# A nanobody against a HutD-family protein from Bdellovibrio bacteriovorus

A glutamate sits on a strand of this HutD-family protein from Bdellovibrio bacteriovorus, with a glycine and an aspartate in the adjoining loop. The binder facing it is a nanobody.

Target sequence: MIQLLKSSSYQRMPWKNGLGVTDQIDLAASEIKSSQPYAWRLSSALVAASNPFSIFEGYNRLLSVVEGDGLILNQNPLLPLQVCEFSGDDHTDCQLIGSPVRDLGLIFNPKTHRARMQFHTLPNVSESVFSLREEIQFFYVVQGKMRMAGQTAEAQDCFKLTQETQVKIQNTGSETLGYYQISLSHI

Starting nanobody: EVQLVESGGGLVQPGGSLRLSCAASDYTFNALNMGWYRQAPGKGREFVAAIFRSGDTAYADSVKGRFTISRDNSKNTVYLQMNSLRAEDTAVYYCAARLSVLSPGNYWGQGTQVTVSS

In silico complex, binder last:
């Protein structure tokens, strides 16, 4: 099944400290007793100021900066479009390199799921075909327009694929398509 | 190539107001992340305000509640409304645009001087 998730449909959750906003894209209910009600959560956040990340005991995190100057996580820079994986158990000091940032993040329980996040580009007037091995795939658009299964995703939109073994992605536009592929499977 | 032209700088007394404008070339203006940075003499360039393609805005702590960023896509222009100006706001103000997330770095304007002095 292929679903287009428009950015207008995301659940917006302002932070209690006022230093950011999380736009929740999708999640799955937890299958075991855990520190969170979800097995995984995909979100995009506006980080308006330097502040430490919350603890997500027993979870792993994948994170990338989509817009802005970048982050410094425990003294390690995370530049735009780079992907970082880290433990939700640890204190993570987060500093802005300069401007506020918008990020893309997956929080997942490694006892039930494995996950990966990769950034891709697709030149104008071209296409890509993916063989898909994971149960769930997300294709989050950063720049350009992604055509898939007769539908078009724009920047900040996301396609969700469930139980698909192959997909064709087309860029019929004039700019380079930039997007993330996020893959999830049960262990 | 994006070209940015700032205007609206000048001399103002403390507590006064100025409105800066940045006119952008007509290349996909509403698809750009736009921002303002400033540089005081002898200091590095610092972030002031941003407006993202989504319409989300963000501000440096030093200007929150006093400065407002906005954009008018019909005029290809981004604005910075600066109220309750202080001497420490004295700087050259630069408009910035990120043309493509795939090409790191900003396009910069030439800057406009803001001087807050009694």
């Amino acid at each position: 099944m292929i679903q287009l998730l428009k950015s207008s449909s995301y659940q917006r959750m302002p932070w209690k400290n006022g230093l950011g906003v999380t736009d929740q894209i999708d999640l799955a209910a937890s299958e075991i007793k855990s520190s969170q009600p979800y097995a995984w959560r995909l979100s995009s956040a506006l980080v308006a100021a330097s502040n430490p990340f919350s603890i997500f005991e027993g979870y792993n995190r994948l994170l990338s900066v989509v817009e802005g100057d970048g982050l410094i996580l425990n003294q390690n820079p995370l530049l735009p479009l780079q992907v970082c994986e880290f433990s939700g158990d640890d204190h993570t000091d987060c500093q802005l390199i300069g401007s506020p940032v918008r990020d893309l993040g997956l929080i997942f329980n490694p006892k039930t799921h494995r996950a990966r996040m990769q950034f891709h580009t697709l030149p104008n007037v071209s296409e890509s075909v993916f063989s898909l091995r994971e149960e769930i795939q997300f294709f989050y658009v950063v720049q350009g327009k992604m055509r898939m299964a007769g539908q078009t995703a724009e920047a900040q939109d996301c396609f969700k694929l469930t139980q698909e073994t192959q997909v064709k992605i087309q860029n019929t536009g004039s700019e380079t398509l930039g997007y993330y592929q996020i893959s999830l499977s049960h262990i | 190539e994006v070209q940015l032209v700032e205007s609206g700088g000048g001399l103002v007394q403390p507590g006064g107001s100025l409105r800066l404008s940045c006119a952008a070339s007509d290349y996909t203006f509403n698809a750009l992340n736009m921002g303002w940075y400033r540089q005081a003499p002898g200091k590095g360039r610092e972030f002031v305000a941003a407006i993202f393609r989504s319409g989300d805005t963000a501000y440096a702590d030093s200007v929150k509640g006093r400065f407002t960023i906005s954009r008018d896509n019909s005029k290809n222009t981004v604005y910075l409304q600066m109220n309750s100006l202080r001497a420490e706001d004295t700087a050259v103000y630069y408009c910035a645009a990120r043309l493509s997330v795939l090409s790191p770095g900003n396009y910069w304007g030439q800057g406009t001087q803001v001087t807050v002095s009694s």

All structures and effects on binding here come from computation, not experiment. Numbering is sequential along each chain, without an antibody scheme. Each step modifies the parent, the best design so far.

## p.Phe52Asn + p.Thr57Tyr

Does this variant gain or lose affinity? It is predicted to lose affinity.

In the parent's CDR2, Phe52 packs against target Leu46 and Glu67, while Thr57 only grazes Leu46. The variant cannot be placed reliably. Losing the aromatic surface may be costly, but the bulky new tyrosine could also be responsible.

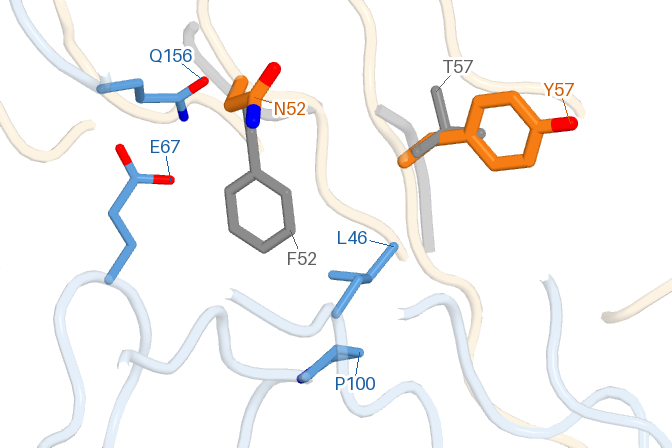
p.Phe52Asn + p.Thr57Tyr overlaid on the parent's pose near target Leu46, Glu67, Pro100 and Gln156, with old side chains gray, new ones orange and target residues blue. These views use one predicted model apiece and draw its polar contacts as dashes; the description keeps to bonds found in a majority of the models.

## p.Val101Trp

Does this variant match, exceed or fall short of the parent's binding? It falls short in the prediction.

Binder Val101, in CDR3, rests on target Val142 and hydrogen-bonds through its backbone to Gln143. With tryptophan, no dependable pose emerges, perhaps because the rigid double ring is too large.

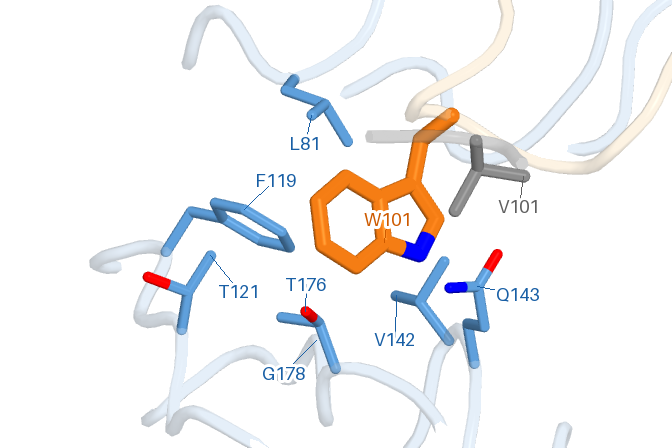
p.Val101Trp near target Phe119, Val142 and Gln143.

## p.Asn33Tyr + p.Val101Ile

What happens to target engagement? It is expected to weaken.

Asn33, in CDR1, brushes target Glu67, and binder Val101 lies against target Val142. Both replacements add bulk, and the variant's pose is uncertain, so neither can be singled out.

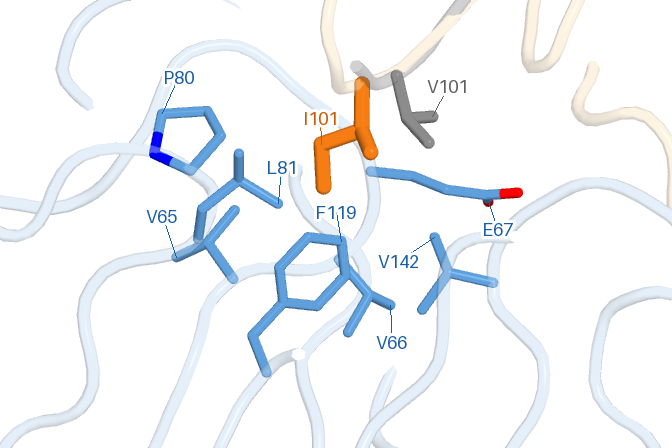
p.Val101Ile near target Glu67, Leu81, Phe119 and Val142.

## p.Ser54Gly

Is binding preserved? It is predicted to be preserved and improved.

This CDR2 position only skims target Gln156, before and after, so the contacts do not explain the gain. Glycine may let the loop bend more comfortably. The variant becomes the parent.

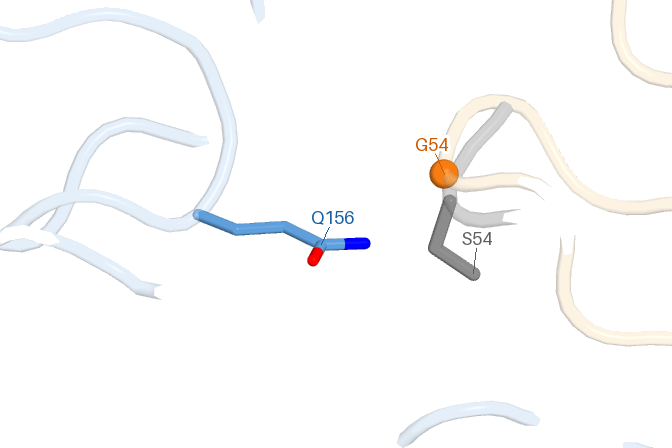
p.Ser54Gly beside target Gln156.

## p.Arg98Met

Would this variant outcompete the parent? No, it is predicted to lose by a wide margin.

Arg98, in CDR3, forms a salt bridge with target Asp69 and a hydrogen bond to the backbone of Gly68. Methionine is long but has no charge or side-chain donor, which probably explains why no convincing pose remains.

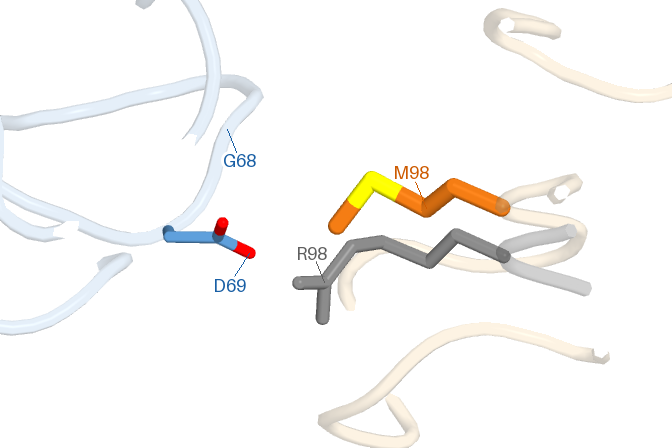
p.Arg98Met near target Gly68 and Asp69.

## p.Arg98Asn

Does affinity rise or fall? Predicted affinity falls sharply.

Asparagine can donate hydrogen bonds, but it is short and neutral, and the variant finds no settled position. Polarity alone seems unable to replace arginine's hold on target Gly68 and Asp69.

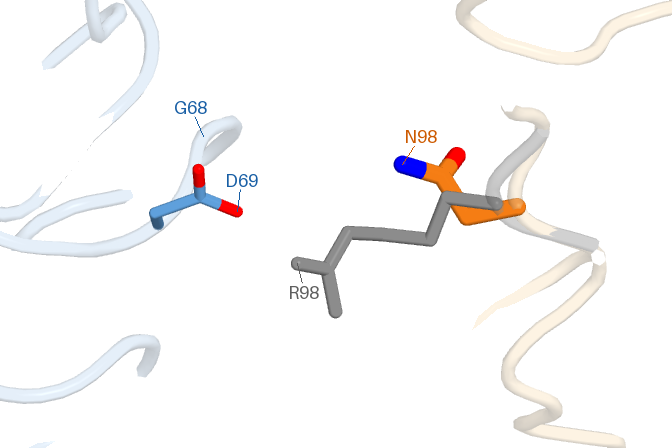
p.Arg98Asn overlaid on the parent's pose near target Gly68 and Asp69.

## p.Asn33Tyr + p.Asp56Asn

How does this variant measure up to the parent? Its computed binding falls far short.

Asp56, in CDR2, pairs with target Arg12 and Arg102 and packs on Leu46, though it also lies near the like-charged Asp23. Neutralizing it forfeits the salt bridges, and the pose becomes unreliable. Tyrosine again replaces the lightly engaged binder Asn33, so the charge may not be the whole cause.

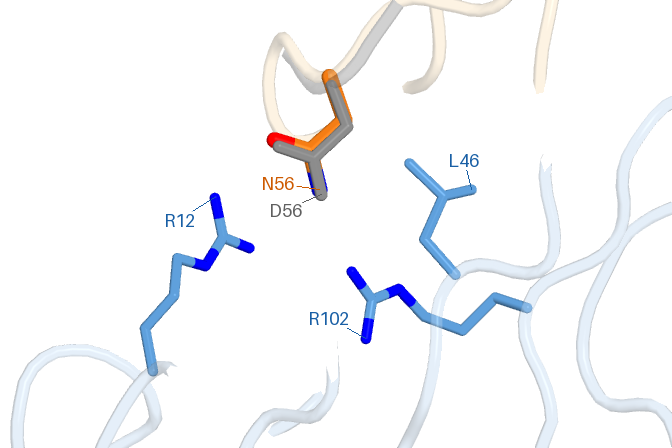
p.Asp56Asn overlaid on the parent's pose near target Arg12, Leu46 and Arg102.

## p.Arg53Tyr + p.Val101Leu

What follows for target engagement? It is predicted to strengthen.

Arg53, in CDR2, forms a salt bridge with target Glu67 in the starting design but makes only glancing contacts in the current parent. Tyr53 packs against target Ala155 and Gln156, and its backbone hydrogen-bonds to Glu67 and Gln156.

Binder Leu101 gives up valine's packing on target Val142 and its backbone bond to Gln143, but still lies against Gln143 and reaches Phe119 and Gly178. Binder Phe52 also gains contact with target Arg102. Broader packing may explain the gain, though the credit cannot be divided. Both substitutions carry forward.

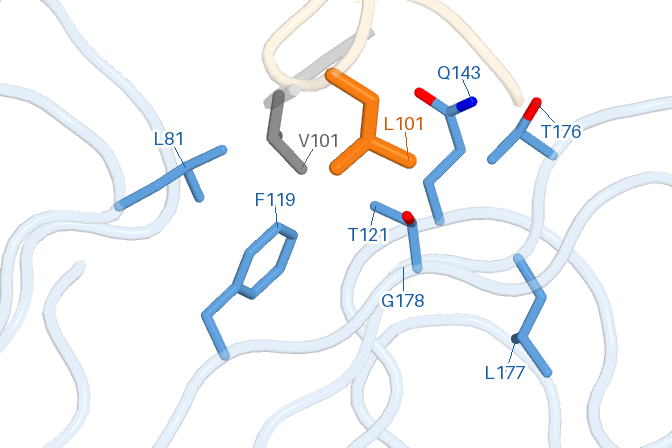
p.Val101Leu, with the old binder overlaid on the new pose, near target Phe119, Gln143 and Gly178.

## p.Asn33Thr

Does binding survive this substitution? Yes, it is essentially unchanged in the model.

Binder Asn33 sits at the fringe of target Glu67 and Gly68, whereas threonine hydrogen-bonds to Glu67. The new bond may only repay the cost of displacing water. The parent stays as it is.

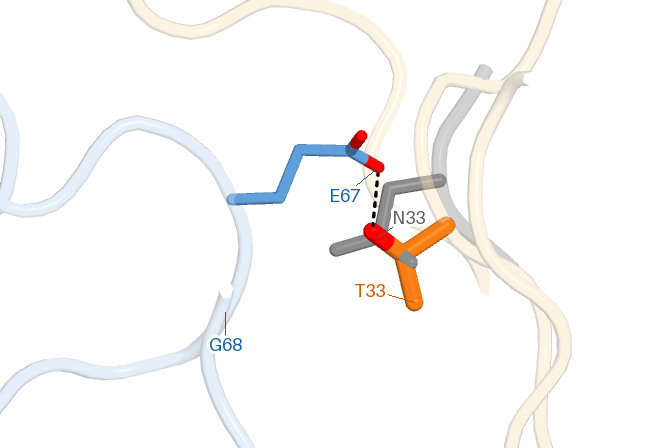
p.Asn33Thr beside target Glu67 and Gly68.

## p.Leu101Arg + p.Leu102Met

Would this variant beat the parent to the target? No, it would be expected to lose.

Binder Arg101 trades leucine's packing on target Phe119, Gln143 and Gly178 for a salt bridge with Glu67, packing and a hydrogen bond at Val142, and a backbone bond to Gln143. Binder Leu102 hardly meets target Thr176, while Met102 spreads across it and Leu81, Phe119, Gln143 and Gly178.

These richer contacts do not account for the loss. Partly burying a charge and immobilizing flexible side chains may cost more than they return.

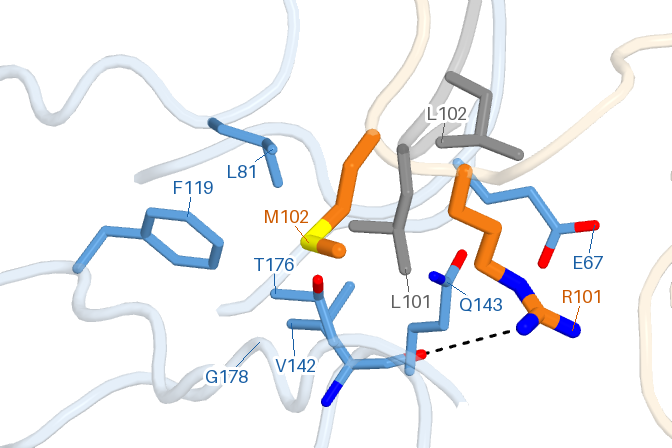
p.Leu101Arg + p.Leu102Met, with the old binder overlaid on the new pose, near target Glu67, Phe119, Val142 and Gln143.

## p.Arg98Leu

Is affinity gained or lost? A great deal is lost, by prediction.

Leucine can reproduce neither the salt bridge to target Asp69 nor the hydrogen bond to Gly68, and no trustworthy pose results. As with methionine, a hydrocarbon-rich side chain seems a poor partner for this acidic loop.

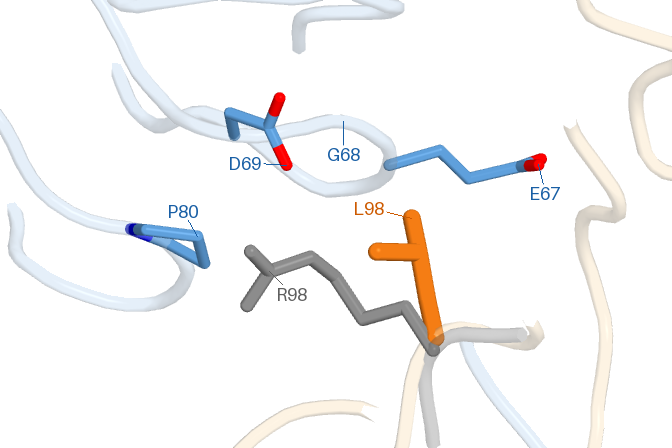
p.Arg98Leu overlaid on the parent's pose near target Glu67, Gly68 and Asp69.

## p.Tyr53Lys + p.Asp56Lys

Does this variant equal, surpass or trail the parent? It trails far behind in predicted binding.

The binder loses the ring that packs on target Ala155 and Gln156, and puts a positive charge where Asp56 pairs with target Arg12 and Arg102. Repulsion is plausible, but the pose is unresolved and either substitution could be responsible.

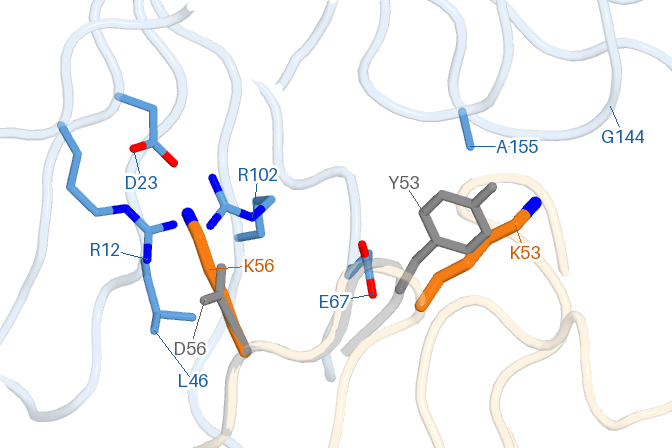
p.Tyr53Lys + p.Asp56Lys overlaid on the parent's pose near target Arg12, Glu67, Arg102 and Ala155.

## p.Asn33Asp + p.Tyr53Trp

What is the consequence for engagement? It is predicted to be much weaker.

Binder Asp33 puts a negative charge where asparagine borders target Glu67, and Trp53 may not fit where tyrosine lies on target Ala155 and Gln156. Without a credible pose, these explanations cannot be separated.

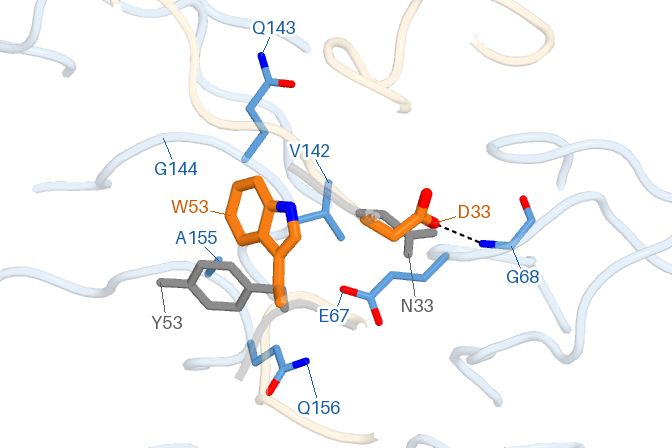
p.Asn33Asp + p.Tyr53Trp near target Glu67, Ala155 and Gln156.

## p.Arg98Ser + p.Leu101Lys

Is binding maintained? No, it is greatly reduced in the calculation.

Serine cannot supply arginine's salt bridge to target Asp69, and lysine replaces the leucine lying on target Phe119. The variant has no clear pose. The earlier replacements of binder Arg98 suggest that its loss could suffice, so little is learned about Lys101.

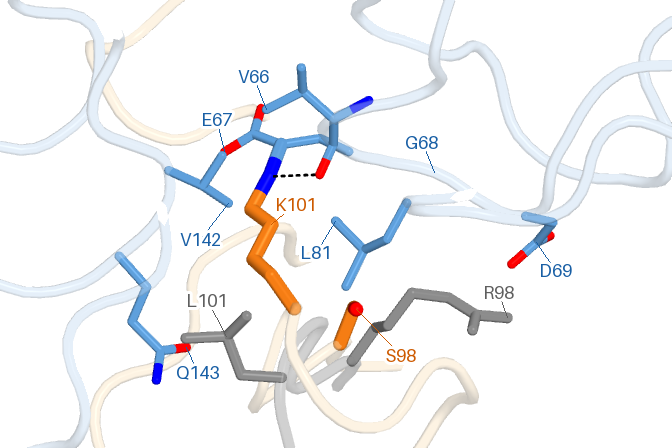
p.Arg98Ser + p.Leu101Lys near target Gly68, Asp69, Val142 and Gln143.

## p.Tyr53Lys

Could this variant outcompete the parent? No, it is predicted to lose heavily.

Binder Lys53 merely brushes target Glu67 and Ala155, without tyrosine's packing or backbone hydrogen bonds. The ring may help seat the loop in a way a flexible cation cannot. Since this substitution is so costly alone, the earlier double-lysine result cannot be pinned on binder position 56.

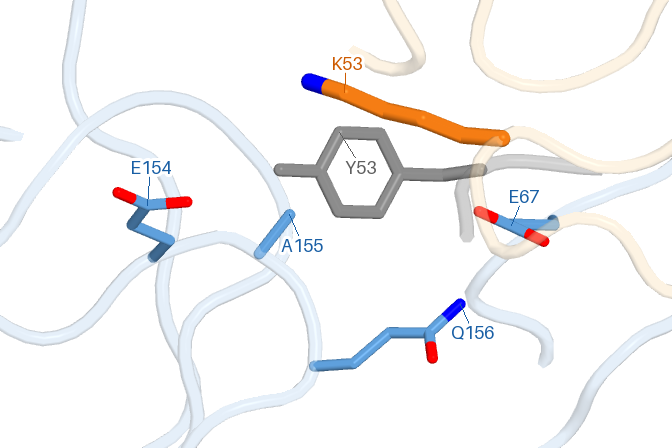
p.Tyr53Lys near target Glu67, Ala155 and Gln156.

## p.Thr57Ile

Does this variant gain or lose affinity? It is predicted to gain.

Binder Thr57 grazes target Leu46, and isoleucine makes no persistent contact, so the effect is probably indirect. Binder Tyr37 gains packing on target Asp69, Phe52 leaves target Leu46 and gains Gly68, and Tyr53 exchanges its contacts with target Gln156 for packing on Gln143. CDR2 may be settling differently. The substitution is kept.

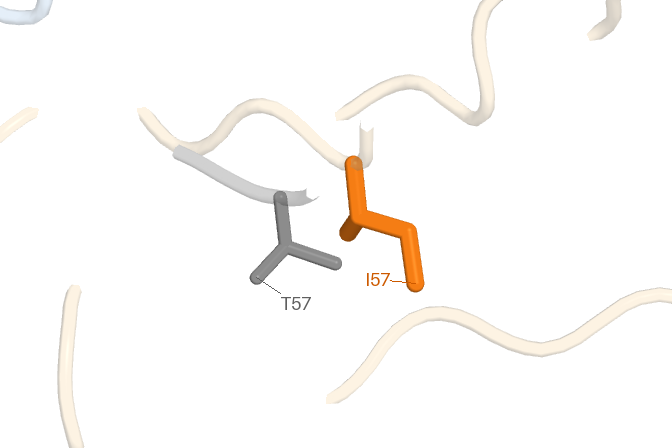
p.Thr57Ile, with no target residue close enough to be drawn.

## The best design and what the target wants

The best design carries p.Arg53Tyr + p.Ser54Gly + p.Thr57Ile + p.Val101Leu. Its modelled interface is confident, and its predicted binding is far better than the starting nanobody's.

Final sequence: EVQLVESGGGLVQPGGSLRLSCAASDYTFNALNMGWYRQAPGKGREFVAAIFYGGDIAYADSVKGRFTISRDNSKNTVYLQMNSLRAEDTAVYYCAARLSLLSPGNYWGQGTQVTVSS

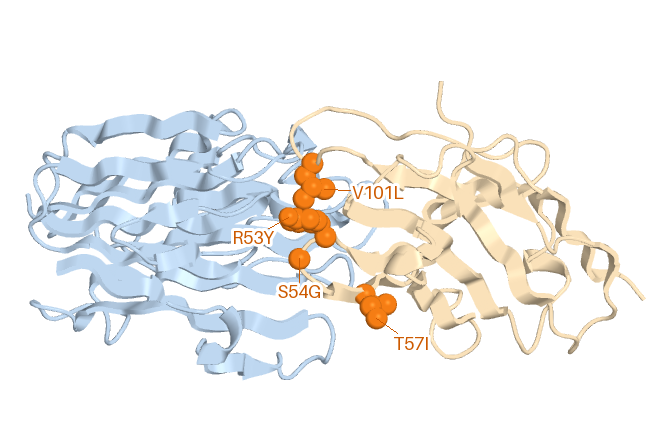
The final complex, with the target pale blue, the binder pale orange and side chains that differ from the start as orange spheres.

The predictions favor an interface built around CDR2, with aromatic rings at binder positions 52 and 53. Phe52 covers target Glu67, Gly68, Pro100 and Val101. Tyr53 packs on target Gln143 and Ala155 and hydrogen-bonds to Glu175 and the backbone of Gly144. Target Glu67 is met by the binder's backbone at Tyr53 and Gly54. Glycine at 54 and isoleucine at 57 each help when introduced alone.

Around this core, binder Leu32 touches target Gln143, framework Tyr37 hydrogen-bonds to target Asp69, and binder Phe47 and Ala58 lie on target Pro100. None of these is varied, so their support is structural only.

The predictions also favor keeping an acid at binder position 56, opposite target Arg102, although it is never changed alone. Arginine is preferred at binder position 98, where every replacement is heavily penalized, and leucine is a reasonable choice at 101, though it arrives together with Tyr53. Neither Arg98 nor Leu101 features among the final model's main contacts, so their case rests on the earlier steps.

The clearest things to avoid in the binder are a neutral residue at 98, lysine at 53 and tryptophan at 101. Added hydrogen bonds or salt bridges to target Glu67 do not by themselves guarantee better predicted binding.